Engineer: The target is a cupin domain-containing protein from Thalassobaculum sp., and the binder is a nanobody. Each chain is numbered sequentially from its first residue.

Target sequence: MTTTPERGQSIPDASHLYEVERRARHLERPGFRITELQLSPDQTVPWHSHTHVGDTFYVLDGRMRLFLQAPKESVELGPGESYAVAPGRPHLVTNAGDASLTFLVLQGVGQYDYVPLVSRA

Starting nanobody sequence: QVQLVESGGGSVQAGGSLRLSCAASGSMWLLYAVGWFRQAPGKEREGVAALITADGKTYYANSVKGRFTVSLDNAKNTVYLQMNSLKPEDTALYYCAAAIAGGRNMLSPSTYDYWGQGTQVTVSA

Predicted starting complex, target first:
Amino acid sequence: MTTTPERGQSIPDASHLYEVERRARHLERPGFRITELQLSPDQTVPWHSHTHVGDTFYVLDGRMRLFLQAPKESVELGPGESYAVAPGRPHLVTNAGDASLTFLVLQGVGQYDYVPLVSRA
Amino acid sequence: QVQLVESGGGSVQAGGSLRLSCAASGSMWLLYAVGWFRQAPGKEREGVAALITADGKTYYANSVKGRFTVSLDNAKNTVYLQMNSLKPEDTALYYCAAAIAGGRNMLSPSTYDYWGQGTQVTVSA
């Protein structure tokens, strides 16, 4: 049975908390990993933060709309564009287009976790 | 945890209007979406309208398009459902629901993680 984390609970794997069209782990080393995600126009990576790692998003295809807090910000990224999210900074990843969004997330340096800002019931 | 409380239900004659409100215990912007659902006696719960909190994109069931409008007031931390040109077939218990992640159908109950207790809307002929 997949456990549903409480808001603010640090967990080591979030793949069960949201749906994606495709997920591929390209690299994993101590303290660093590269994951490719593909989102339909209706899929998101929910509001969350990371305790130790920063996220660098790199768009491969489509358009990303990234929403952030602390401070409040929104950023739109097209192919070849990137944005780095500092450790601890809440963010929400959305697809800004009407086709699939494909991107890399480079995560490091530090131990990976996922800290949801809202728990699933 | 997110708690949702609906209000604004009541009785109205056909052709009338009502505005439902959904208040959340936490900030609405932390949710991916807020949806309105309804359930008439003996029927399955069905999606009525939904709103994506971050960008305001909306979704409506065909049966309510042009008559119902969903909106968000971040300052009041409240989502509204304005219901105009009400018909007797709109009579139902109306629920507010919240989703923390996107899904394939924003009008599907299975997309939503938190639910209010509902507010009754009754439309007389």

Analyst: Every structure here is a computer model, and every binding outcome is a prediction scored from those models, not a laboratory measurement.

Engineer: The first step is L30I, in CDR1. The binder's L30 packs against the target's L117 and V118. True or false: L30I strengthens predicted binding to the target.

Analyst: True, predicted binding improves, and I30 enters the working design. I30 keeps the contacts with L117 and V118, and the neighboring W29 now reaches L117 as well. Isoleucine is as greasy as leucine but branches closer to the backbone, and that shape may suit this nonpolar patch slightly differently. The contacts offer little more by way of explanation.

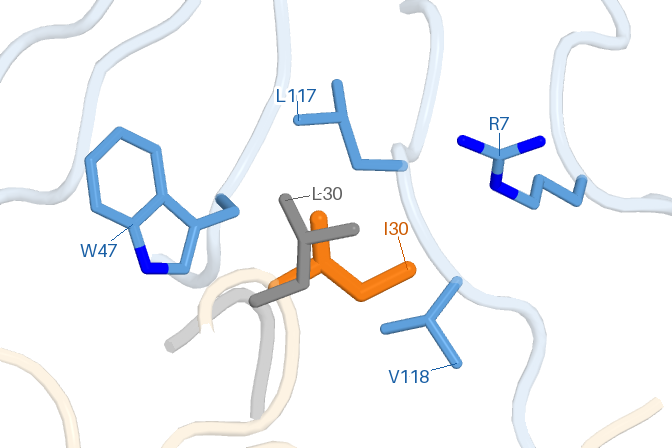
L30I in close-up, with the old side chain in gray, the new one in orange and the target's R7, W47, L117 and V118 in blue. These views use one predicted model apiece and draw its polar contacts as dashes; the description keeps to bonds found in a majority of the models.

Engineer: The next step is A54P, in CDR2. The binder's A54 makes a small contact with the target's F67. Is the A54P variant a predicted improvement over the working design?

Analyst: Yes, it is a predicted improvement, and P54 is carried forward. P54 still packs on F67 and adds contact with the target's L92. Proline's larger nonpolar surface probably helps, since both of those target residues are hydrophobic.

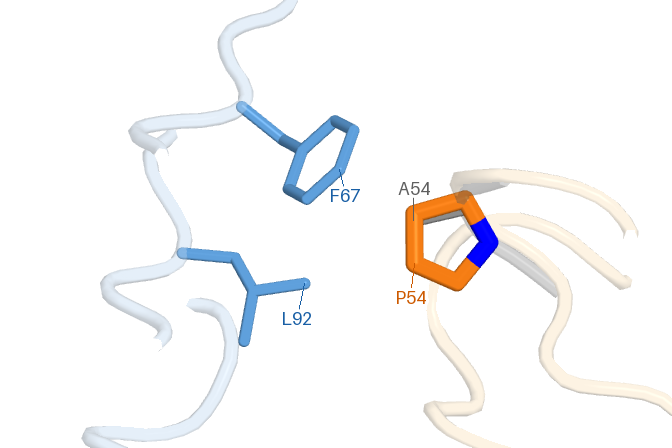
A54P in close-up, with the target's F67 and L92.

Engineer: Now Y114Q, in CDR3. The binder's Y114 side chain hydrogen-bonds to the backbone of the target's S119, and it also packs against S119 and A121. Does Y114Q make this a weaker binder, by prediction?

Analyst: Yes, weaker, so the working design keeps Y114. Q114 has only marginal contact with S119, R120 and A121, and the modelled hydrogen bond is gone. L31 gains contact with V118, but that doesn't appear to compensate. Glutamine is polar enough to hydrogen-bond, so the likelier loss is the broad aromatic surface that tyrosine lays on this loop.

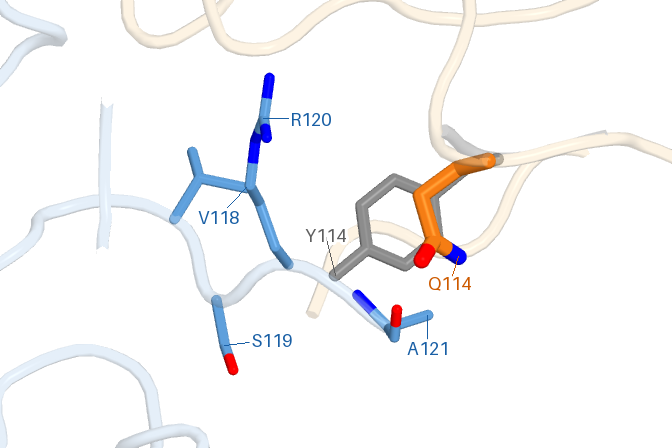
Y114Q in close-up, with the target's V118, S119, R120 and A121.

Engineer: Back to CDR1 for I30Y. In the working design, the binder's I30 touches the target's R7, L117 and V118. True or false: I30Y would boost the binder's predicted affinity for the target.

Analyst: False; predicted affinity drops sharply, and I30 stays. Y30 does find partners, namely W47, Q69, P90 and L117, but it gives up R7 and V118. Its neighbors shift too: W29 trades L117 for K72, and Y32 loses L92. The inference is that a large ring doesn't fit where a compact aliphatic side chain sits, and that making room for it disturbs the rest of CDR1.

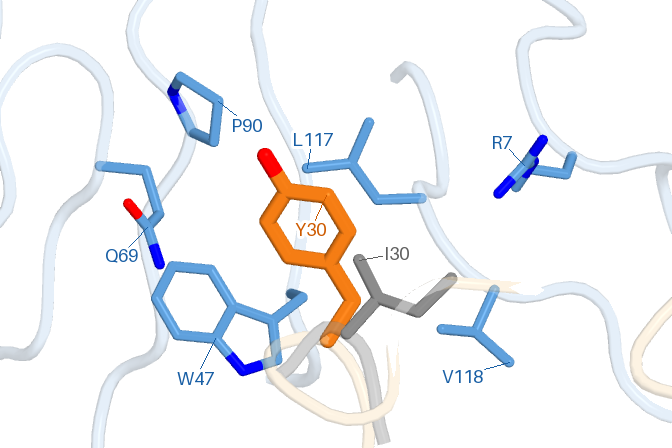
I30Y in close-up, with the target's R7, W47, Q69, P90, L117 and V118.

Engineer: The next step is I100A, in CDR3. The binder's I100 packs against the target's P46, V118 and R120. True or false: I100A strengthens predicted binding to the target.

Analyst: False; predicted binding gets much weaker, and I100 is retained. A100 touches only V118, losing P46 and R120. Alanine is probably too small to fill the space that isoleucine occupies between these loops.

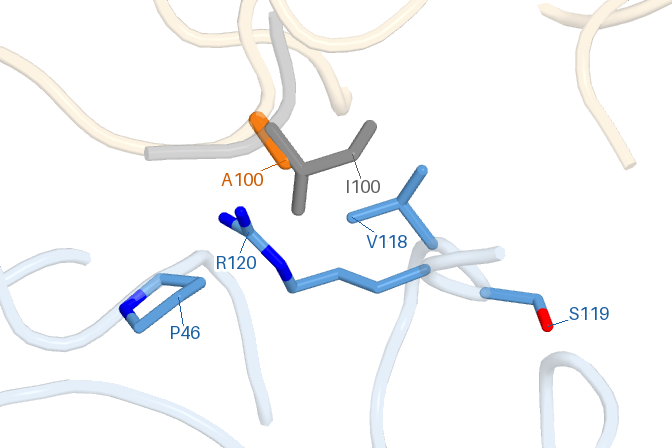
I100A in close-up, with the target's P46, V118, S119 and R120.

Engineer: One residue along is A101W. The binder's A101 sits close to the target's T44, P46 and R120 but makes only slight contact with them. Is the A101W variant a predicted improvement over the working design?

Analyst: No, it's a large step backward by prediction, so A101 remains. The model doesn't settle on a trustworthy placement for this variant, so there are no new contacts to read. Tryptophan is far bulkier than alanine, and a reasonable guess is that the space here can't take it.

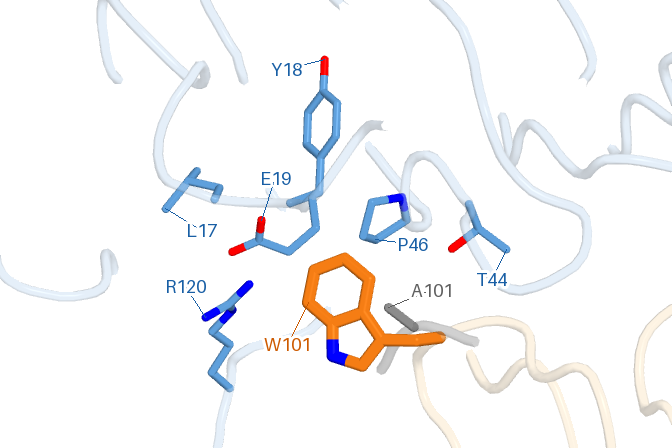
A101W in close-up, with the target's L17, Y18, E19, T44, P46 and R120.

Engineer: Next is G102A, also in CDR3. The binder's G102 uses its backbone to hydrogen-bond to the target's T44. Does G102A make this a weaker binder, by prediction?

Analyst: No, predicted binding is essentially unchanged, and the working design stays with G102. A102 keeps the backbone hydrogen bond to T44 and adds a contact with D42, while I100 picks up S119. The added methyl group is small and leaves the main interaction in place, which fits a level result.

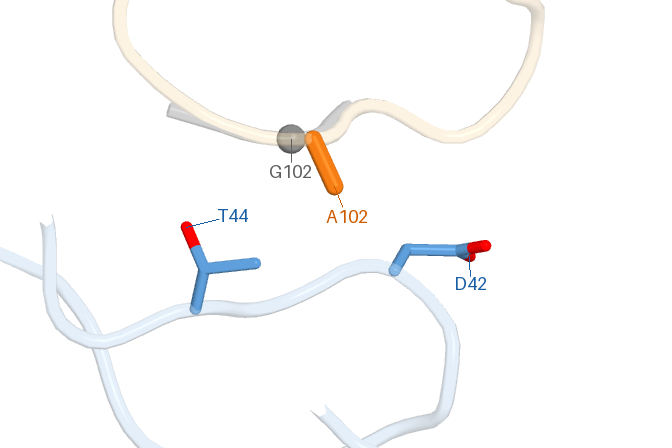
G102A in close-up, with the target's D42 and T44.

Engineer: Position 101 comes up again, this time as A101V. The binder's A101 still has only light contact with the target's T44, P46 and R120. True or false: A101V would boost the binder's predicted affinity for the target.

Analyst: True, predicted affinity goes up, and V101 joins the working design. V101 packs properly on P46 and R120, although I100 gives up its own contact with P46. Valine seems to add useful nonpolar surface while staying far smaller than tryptophan.

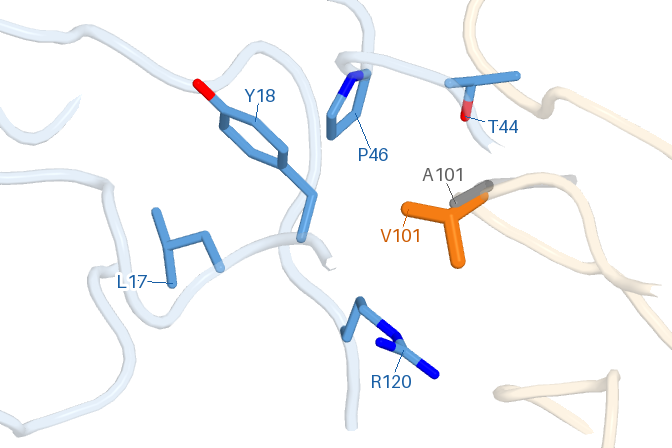
A101V in close-up, with the target's L17, Y18, T44, P46 and R120.

Engineer: In CDR2, the step is D55L. The binder's D55 lies beside P54 and only grazes the target's F67. True or false: D55L strengthens predicted binding to the target.

Analyst: False; predicted binding gets much weaker, and D55 stays. The contacts don't explain it: L55 packs more fully on F67, and Y114 gains contact with R120. The mutation does remove a negative charge, but nothing in the modelled interface shows what that charge contributes. The lesson is that an extra hydrophobic contact is no guarantee of a better prediction.

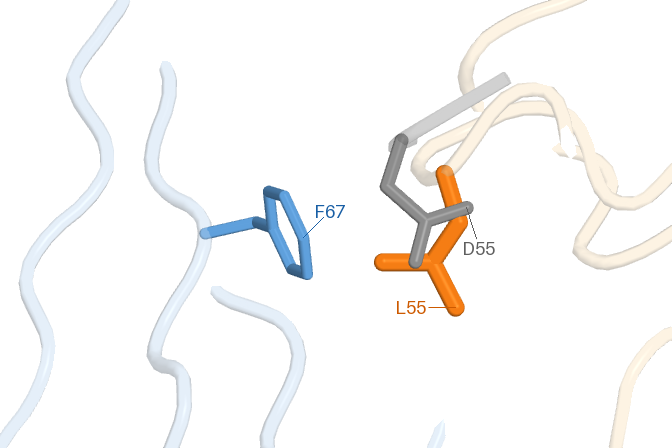
D55L in close-up, with the target's F67.

Engineer: Now Y32K, in CDR1. The binder's Y32 packs against the target's T44 and L92. Is the Y32K variant a predicted improvement over the working design?

Analyst: No, it's a large predicted step backward, and Y32 is kept. The variant has no reliable modelled placement, so its contacts can't be compared. Lysine lacks the aromatic ring that covers T44 and L92, and that loss is the probable cause.

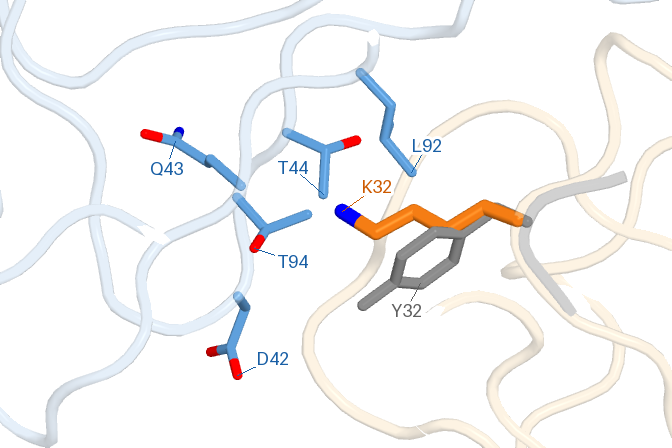
Y32K in close-up, the variant laid onto the earlier design's pose, with the target's D42, Q43, T44, L92 and T94.

Engineer: The next step is G103S, in CDR3. The binder's G103 forms a backbone-to-backbone hydrogen bond with the target's D42. Does G103S make this a weaker binder, by prediction?

Analyst: No, predicted binding is about the same, and G103 stays in the working design. S103 keeps that same hydrogen bond. Because the interaction runs through the backbone, a small side chain such as serine's plausibly changes little.

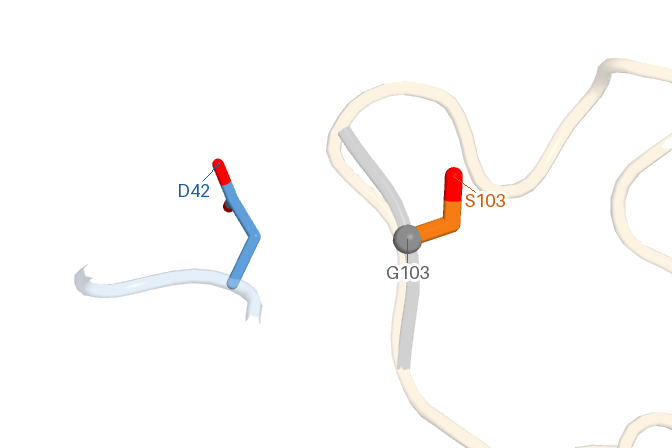
G103S in close-up, with the target's D42.

Engineer: Next door is R104A. The binder's R104 barely meets the target's D42. True or false: R104A would boost the binder's predicted affinity for the target.

Analyst: False; predicted affinity stays level, and R104 remains. A104 has the same faint contact with D42. Arginine and aspartate carry opposite charges, but the model shows no salt bridge between them, so removing the arginine probably costs little.

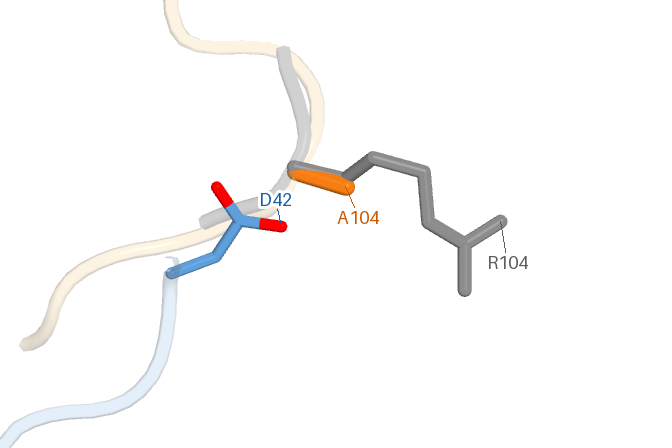
R104A in close-up, with the target's D42.

Engineer: Position 100 returns with I100L. The binder's I100 now packs on the target's V118 and R120. True or false: I100L strengthens predicted binding to the target.

Analyst: False; predicted binding gets much weaker, so I100 holds its place. L100 still packs on V118 and R120, and the changes appear around it. V101 loses R120, while Y114 gives up packing on S119 and A121 and moves onto V118. Leucine matches isoleucine in size and greasiness, so the difference may lie in where the side chain branches.

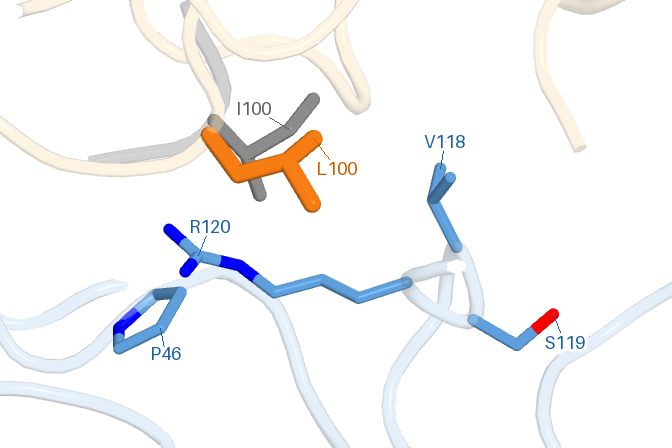
I100L in close-up, with the target's P46, V118, S119 and R120.

Engineer: Position 32 is also revisited, with Y32M. The binder's Y32 covers the target's T44 and L92, as before. Is the Y32M variant a predicted improvement over the working design?

Analyst: No, it falls far behind in the predictions, and Y32 stays. Again the model gives no dependable placement. Methionine is uncharged and fairly hydrophobic, so lysine's charge can't be the whole story at this position. What both replacements lack is the aromatic ring.

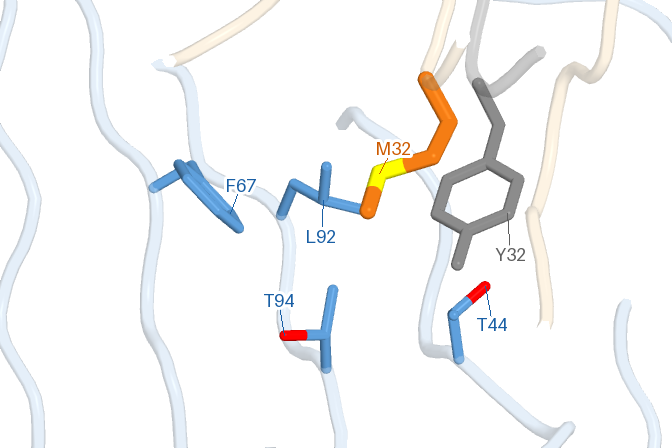
Y32M in close-up, with the target's T44, F67, L92 and T94.

Engineer: The next step is W29R, in CDR1. The binder's W29 packs on the target's W47, Q69 and L117, and its backbone hydrogen-bonds to W47. Does W29R make this a weaker binder, by prediction?

Analyst: Yes, much weaker, and W29 is kept. No confident arrangement emerges for the variant. Arginine swaps a broad aromatic surface for a charged, flexible chain, which is likely a poor match for W47 and L117.

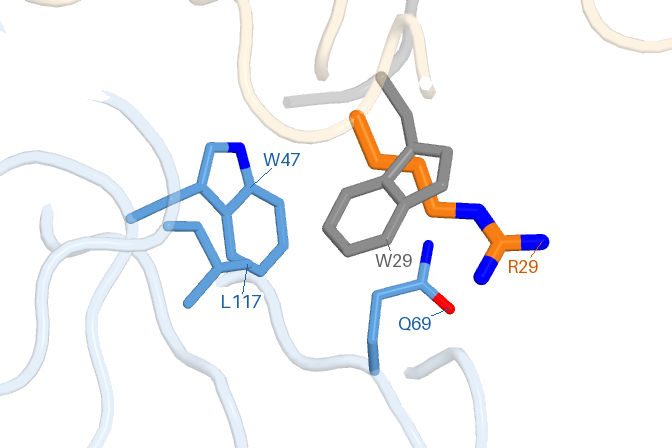
W29R in close-up, the variant laid onto the earlier design's pose, with the target's W47, Q69 and L117.

Engineer: Which design stands at the end, and how does it compare with the start?

Analyst: It is the starting nanobody with L30I, A54P and A101V, and it is predicted to bind far better than the original. The model of its interface is a confident one, though whether it binds in reality is unknown.

Final nanobody sequence: QVQLVESGGGSVQAGGSLRLSCAASGSMWILYAVGWFRQAPGKEREGVAALITPDGKTYYANSVKGRFTVSLDNAKNTVYLQMNSLKPEDTALYYCAAAIVGGRNMLSPSTYDYWGQGTQVTVSA

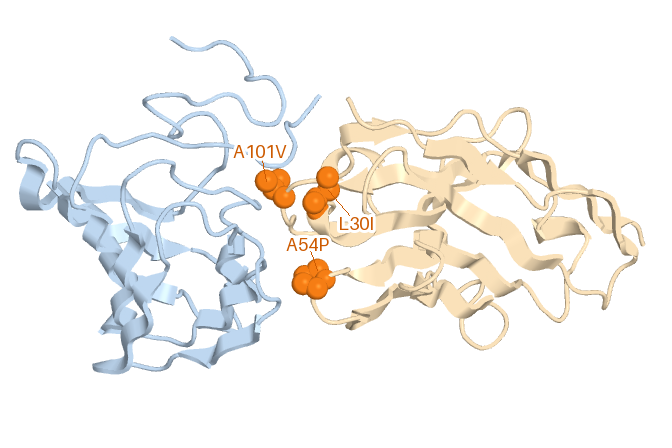
The whole final complex, with the target in pale blue, the binder in pale orange and the side chains that differ from the start as orange spheres.

Engineer: What does this target want from a binder?

Analyst: The predictions favor a mostly nonpolar surface with aromatic residues at key points. In CDR1, W29 covers W47, Q69 and L117, and Y32 covers T44 and L92. Arginine fails at 29, and both lysine and methionine fail at 32, so both aromatics are worth keeping. Position 30 favors a compact aliphatic residue, with isoleucine ahead of leucine and tyrosine far behind.

In CDR2, proline at 54 suits F67 and L92. D55 is best left alone, at least in place of leucine, though the reason is unclear.

In CDR3, position 100 is demanding: isoleucine is favored over both alanine and leucine. Position 101 wants moderate nonpolar bulk, with valine better than alanine and tryptophan far too much. Y114 earns its place through its packing and its hydrogen bond to the backbone of S119, which glutamine doesn't reproduce.

Engineer: And the remaining contacts?

Analyst: G102 and G103 hydrogen-bond through their backbones to T44 and D42, and each tolerates the one small substitution tried, as R104 tolerates alanine. D113 forms a salt bridge with R120; no mutation tests it, but keeping a negative charge there is sensible. The main things to avoid are oversized side chains at 30 and 101, loss of the aromatics at 29, 32 and 114, and the assumption that more contact always means better predicted binding.